# Editing a minibinder against a bacterial zinc-binding dehydrogenase

The target, a bacterial zinc-binding dehydrogenase (possibly just one domain of it): FMIDPGHEAANPLQPGPHRPVPLAGKRVLVNGAAGGAGHFAMQLAKWQGAEVIAVAAGRHEAFLRQLGADSVIDYTTAAVEETVRDLDLVIDAP

The starting minibinder: SHFYELPYDDKIVEGKDLVEEAKEIVKEYLGEEELKKMKIQIALEDPKYPGPYANISFFTDDELLMIGYLPENEKEWKLDSIFLFKKN

In silico complex, binder last:
């Protein structure tokens, strides 16, 4: 998956050289954040300075906050598109 | 920036040993002196839930090493992944 879906960009979770991805001050939503790829993508985004909005089942909230999620949305109880605004990037890793 | 999936031998680790075993992995790939500089982040999902993860990550401003484990049973974890991201 990609951090900048508007252009062909290196996926930070794929092996090999990647172009830098500027995330400082960006609002990044990670869909499927508790999944195998999602929780790594979330950590990378957070490490690069992003505000991370994690989307997962609610049982994962403590885990995701320990990884650095700034907010957690339980998709089983909320419509994600109605609860978040002003996103800079969506990482879709269900 | 460079992102690497690092190879590893299959390994089963008891929960009480996860952090020390993760430190040994970091020493192997990055060396003890680099490990001393790194901050450690630990995230453990409640093992009573289906599909919990354990993640132990090591980072500086220039490097992020993420180690993931999946539950093998109530007391043991299997090494699942090692990812390394380096800035230029």
């Amino acid at each position: 998956f990609m951090i900048d879906p508007g252009h062909e960009a290196a996926n930070p979770l794929q092996p090999g050289p990647h172009r830098p991805v500027p995330l400082a001050g960006k609002r990044v939503l990670v869909n499927g954040a508790a999944g195998g790829a999602g929780h790594f993508a979330m950590q990378l985004a957070k490490w690069q300075g992003a505000e991370v909005i994690a989307v997962a089942a609610g049982r994962h909230e403590a885990f995701l906050r320990q990884l650095g999620a700034d907010s957690v949305i339980d998709y089983t109880t909320a419509a994600v598109e109605e609860t978040v605004r002003d996103l800079d990037l969506v990482i879709d890793a269900p | 920036s460079h992102f690497y999936e690092l190879p590893y031998d299959d390994k089963i680790v008891e929960g009480k040993d996860l952090v020390e075993e993760a430190k040994e992995i970091v020493k192997e790939y990055l060396g003890e002196e680099e490990l001393k500089k790194m901050k450690i982040q630990i995230a453990l999902e409640d093992p009573k839930y289906p599909g919990p993860y354990a993640n132990i990550s090591f980072f500086t401003d220039d490097e992020l090493l993420m180690i993931g484990y999946l539950p093998e049973n109530e007391k043991e974890w299997k090494l699942d992944s090692i990812f390394l991201f380096k800035k230029n």

Every structure and change in binding described here is a computed prediction, not a measurement.

## 1. Position 66

The first candidate changes M to P at position 66, and the predicted effect is negative. Neither it nor the starting design docks convincingly, so contacts offer no explanation. Proline may suit this strand poorly because it lacks a backbone NH. The starting design remains the current lead.

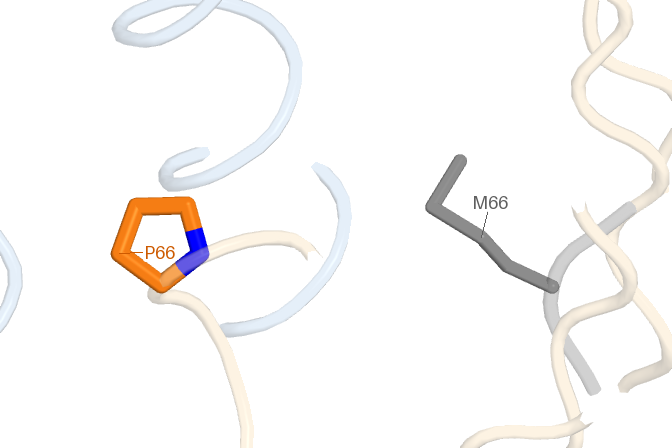
M to P at position 66, with the old binder overlaid on the new pose, the old side chain gray, the new one orange, and no target residue (blue in these close-ups) near enough to draw. Here and below, any dashes link polar atoms that lie close in one sampled model; the discussion ignores those that don't recur across predictions.

## 2. Positions 55, 60 and 63

Three edits come together: N to Q at position 55, T to S at position 60 and E to Q at position 63. The result is a predicted loss. There is still no reliable pose, and these conservative swaps cannot be judged separately. All are dropped.

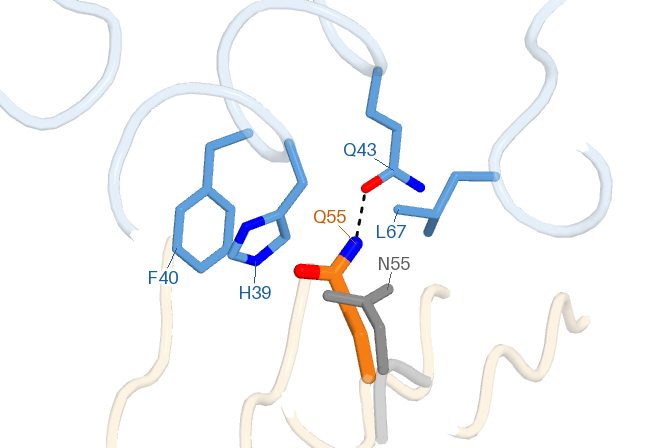
N to Q at position 55, with target H39, F40, Q43 and L67.

## 3. Position 62

With D to Y at position 62, the binder is predicted to bind more weakly. An aromatic ring replaces a negative charge in a loop, but the docking stays too uncertain to say why that hurts. The lead is unchanged.

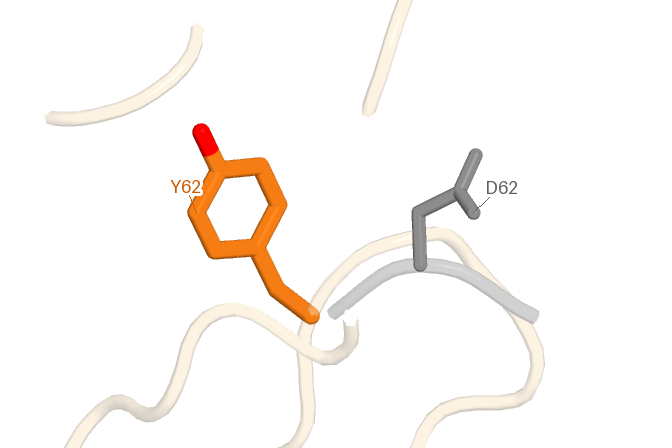
D to Y at position 62, with the old binder overlaid on the new pose and no target residue in range.

## 4. Position 61

Changing D to W at position 61 is predicted to destabilize the complex. This bulky ring in the same loop yields no dependable pose, and so no contacts to interpret. The aspartate stays.

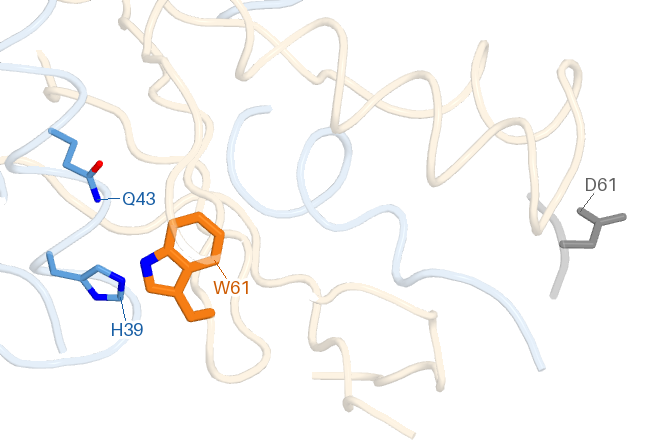
D to W at position 61 beside target H39 and Q43, with the old binder overlaid on the new pose.

## 5. Position 85

F to Y at position 85 brings a predicted gain. The binder now docks convincingly, with Y85, on its sixth strand, resting against target P20, L44 and W47. A ring suits these nonpolar neighbors, though phenylalanine has one too, and the contacts do not show what the hydroxyl adds. This candidate becomes the current lead.

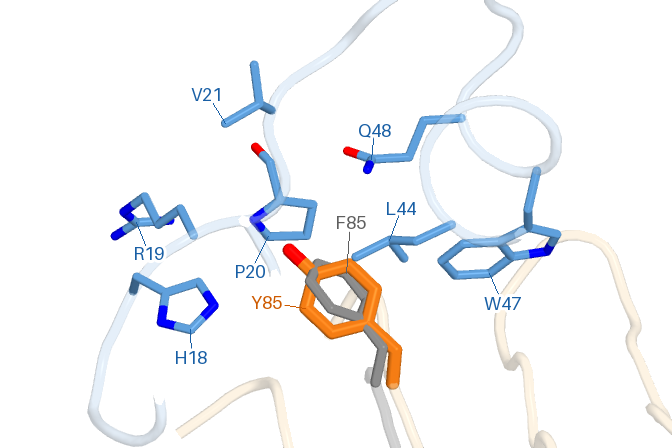
F to Y at position 85, with target residues including P20, L44 and W47.

## 6. Position 41

For Q to E at position 41, the predicted effect is strongly negative. In the lead, Q41 on the third strand hydrogen-bonds to target Q43 and the backbone of Q66 and L67, and lies against L67. With glutamate, no reliable pose remains. A carboxylate cannot donate hydrogen bonds as an amide does, and may be repelled by backbone carbonyls. The edit is discarded.

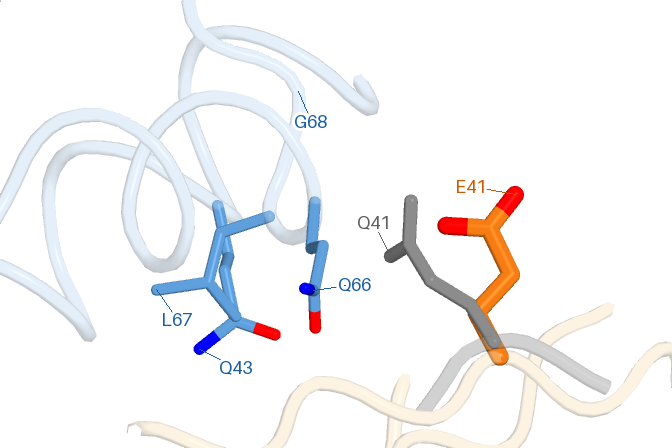
Q to E at position 41, with target Q43, Q66, L67 and G68.

## 7. Position 41

The candidate with Q to R at position 41 is predicted to bind more tightly. R41 gives up the glutamine's hydrogen bonds and lies along target Q66 and L67. Elsewhere, binder F3 meets target P12, while binder H2 leaves target P20.

Those hydrogen bonds are evidently dispensable, which suggests that glutamate's problem is its charge. Arginine offers a long packing surface with the opposite charge. This is the new lead.

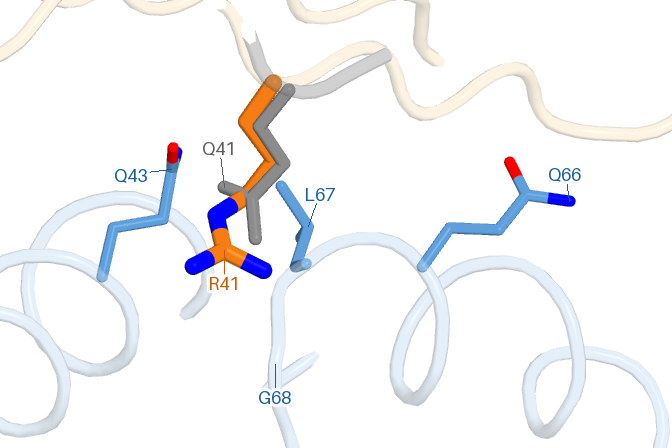
Q to R at position 41, with target Q43, Q66, L67 and G68.

## 8. Positions 64, 83 and 85

This candidate combines L to Y at position 64, F to W at position 83 and Y to N at position 85, for a large predicted loss. In the lead, binder L64 and Y85 both cover target L44 and W47, Y85 also reaches P20, and binder F83 sits against target F40. The edited binder no longer docks reliably.

Enlarging two side chains and making another small and polar plausibly spoils this hydrophobic fit, but no single edit can be blamed. None is kept.

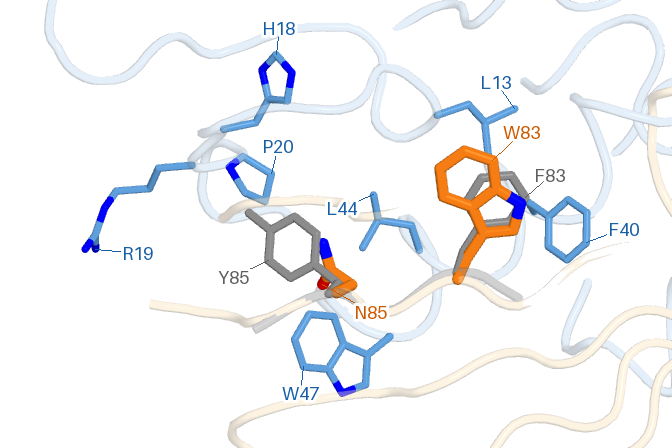
Y to N at position 85 and F to W at position 83, overlaid on the earlier pose, with target residues including P20, F40, L44 and W47.

## 9. Position 64

L to E at position 64 is predicted to destabilize the complex severely. The leucine, on the fifth strand, nestles against target L44 and W47, whereas the glutamate version has no dependable pose. Burying a charge against these nonpolar side chains is probably too costly. The lead keeps L64.

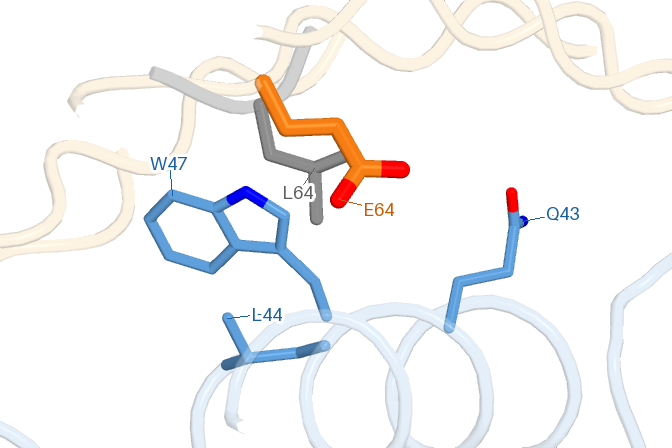
L to E at position 64, overlaid on the earlier pose, with target Q43, L44 and W47.

## 10. Position 45

Swapping E to L at position 45 produces a large predicted loss. From its loop, binder E45 hydrogen-bonds to target H60 and leans on F63. Leucine could in principle pack against the ring, but it cannot make the hydrogen bond, and the docking becomes uncertain. The polar link appears important, and E45 stays.

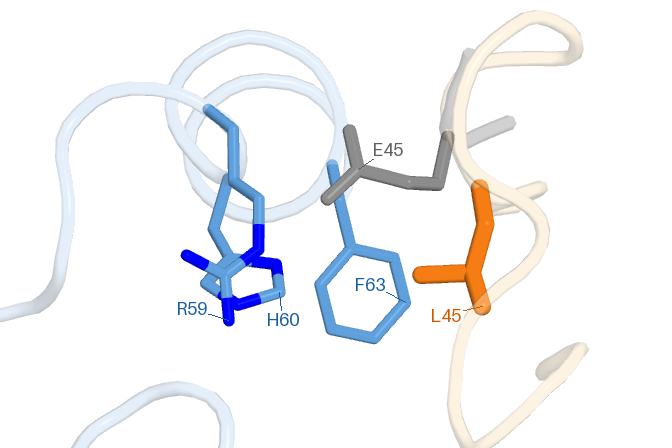
E to L at position 45, with target R59, H60 and F63.

## 11. Position 44

The predicted effect of L to I at position 44 is positive. The binder's L44 makes a backbone hydrogen bond to target Q66, while I44 only grazes that residue. New contacts appear elsewhere: binder P7 meets target D4, binder P50 forms a backbone hydrogen bond to target R59, and binder N55 packs against target F63.

Beta-branched isoleucine favors strands, so it may help by settling the binder's sheet. This candidate takes over as the lead.

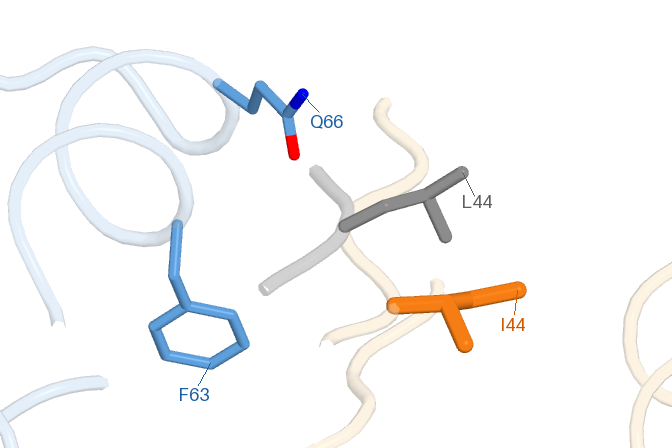
L to I at position 44, with target F63 and Q66.

## 12. Position 6

With L to Y at position 6, predicted binding is essentially unchanged. On the first strand, L6 just brushes target D4, and the larger tyrosine rests on target P5 and G6. Extra contact near the target chain's start seems to be worth little, so the lead keeps L6.

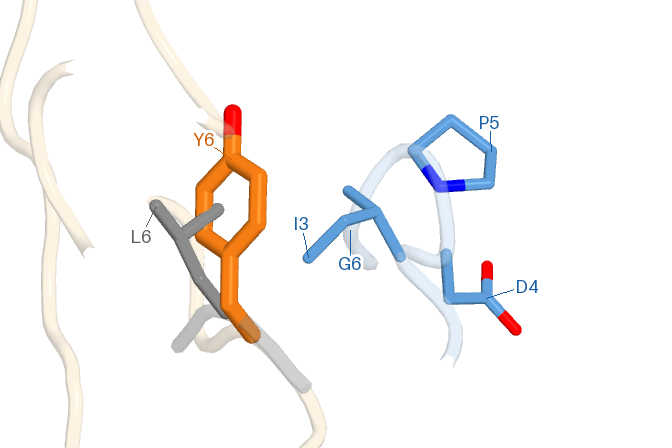
L to Y at position 6, with target I3, D4, P5 and G6.

## 13. Positions 52, 62 and 85

Together, P to A at position 52, D to K at position 62 and Y to F at position 85 are predicted to stabilize the complex. The contacts do not reveal why. Loop position 52 has no lasting target contact either way, K62 skims target W47 as D62 did, and F85 covers target L44 and W47 just like Y85. The recent contacts from binder P7 and P50 disappear.

No edit can take the credit alone, but in this setting position 85 manages without its hydroxyl. All three edits pass into the new lead.

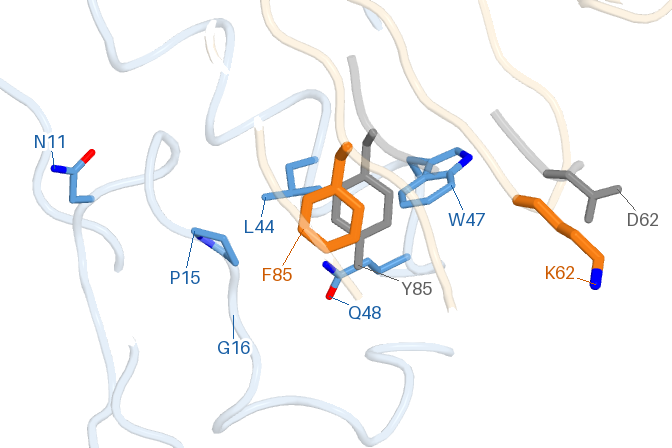
Y to F at position 85 and D to K at position 62, with target residues including L44, W47 and Q48.

## 14. Position 66

After M to W at position 66, the binder is predicted to bind far more weakly. M66 packs against target F40 and Q43, and tryptophan keeps these while adding H39. Binder N55 loses its packing on H39, and binder F3, Y4 and Y29 pick up target F40, H7 and I3, respectively.

The rigid ring may crowd a spot that flexible methionine fits, shifting the interface despite the added contacts. The edit is dropped.

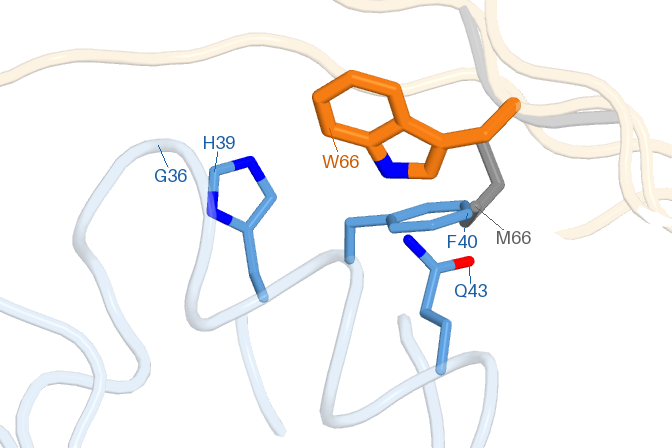
M to W at position 66 among target G36, H39, F40 and Q43, with the old binder overlaid on the new pose.

## 15. Position 55

N to D at position 55 leaves predicted binding about level. On the fourth strand, N55 packs against target H39, F63 and L67 and hydrogen-bonds to Q43. Aspartate preserves all this and adds a hydrogen bond to H39, perhaps offset by the cost of partly burying a charge. The lead retains N55.

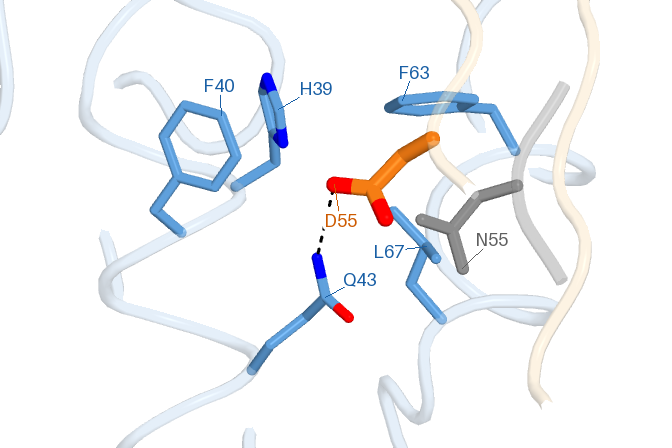
N to D at position 55, with target H39, F40, Q43, F63 and L67.

## 16. Positions 45, 55 and 73

Combining E to D at position 45, N to D at position 55 and N to G at position 73 has a strongly negative predicted effect. No reliable pose survives, leaving no trace of E45's hold on target H60 and F63 or of N55's contacts.

D55 is tolerated alone, so suspicion falls on the other edits or the combination. The shorter D45 may not reach H60. N73 makes no lasting target contact, but glycine could loosen its strand. None of these edits is kept.

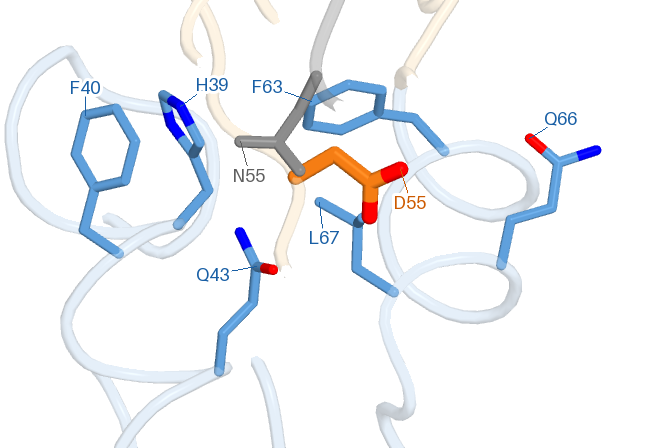
N to D at position 55, overlaid on the earlier pose, with target residues including H39, Q43, F63 and L67.

## What this target wants

The best design overall is candidate 13: SHFYELPYDDKIVEGKDLVEEAKEIVKEYLGEEELKKMKIRIAIEDPKYPGAYANISFFTDKELLMIGYLPENEKEWKLDSIFLFKKN

It docks convincingly and is predicted to bind far more tightly than the starting design. It carries R41, I44, A52 and K62, with position 85 back to phenylalanine.

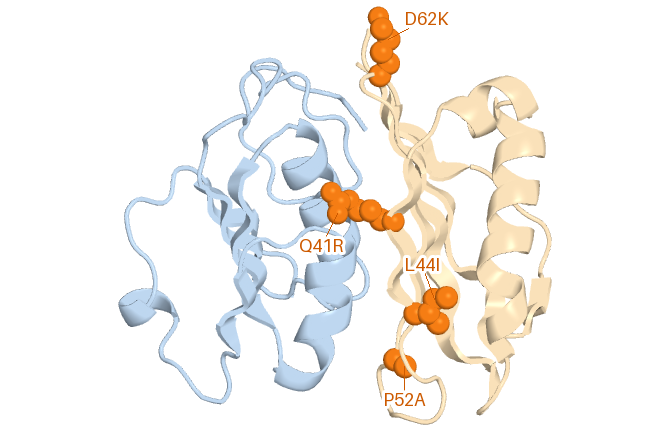
The final complex, with the target pale blue, the binder pale orange and side chains that differ from the start as orange spheres.

The predictions favor a binder sheet laid across the target's helices, with snug nonpolar cover for target F40, L44 and W47. Binder L64 and an aromatic ring at position 85 meet L44 and W47, while flexible M66 and aromatic F83 meet F40. Binder F59, T60 and K87 also contact W47, though their individual roles are untested.

Around target H39, Q43, F63 and L67, the predictions favor mixed chemistry. A small polar residue, N or D, at binder position 55 hydrogen-bonds to Q43, as does binder S57, while binder A43 and Y53 add packing. Arginine is preferred at position 41, against target L67, and glutamate at position 45, where it reaches target H60. Isoleucine at binder position 44 seems to help indirectly.

The modelled results argue against a negative charge at positions 41 or 64, a purely nonpolar replacement at 45, and proline or tryptophan at 66. Extra contacts alone, as at positions 6, 55 and 66, bring no predicted gain.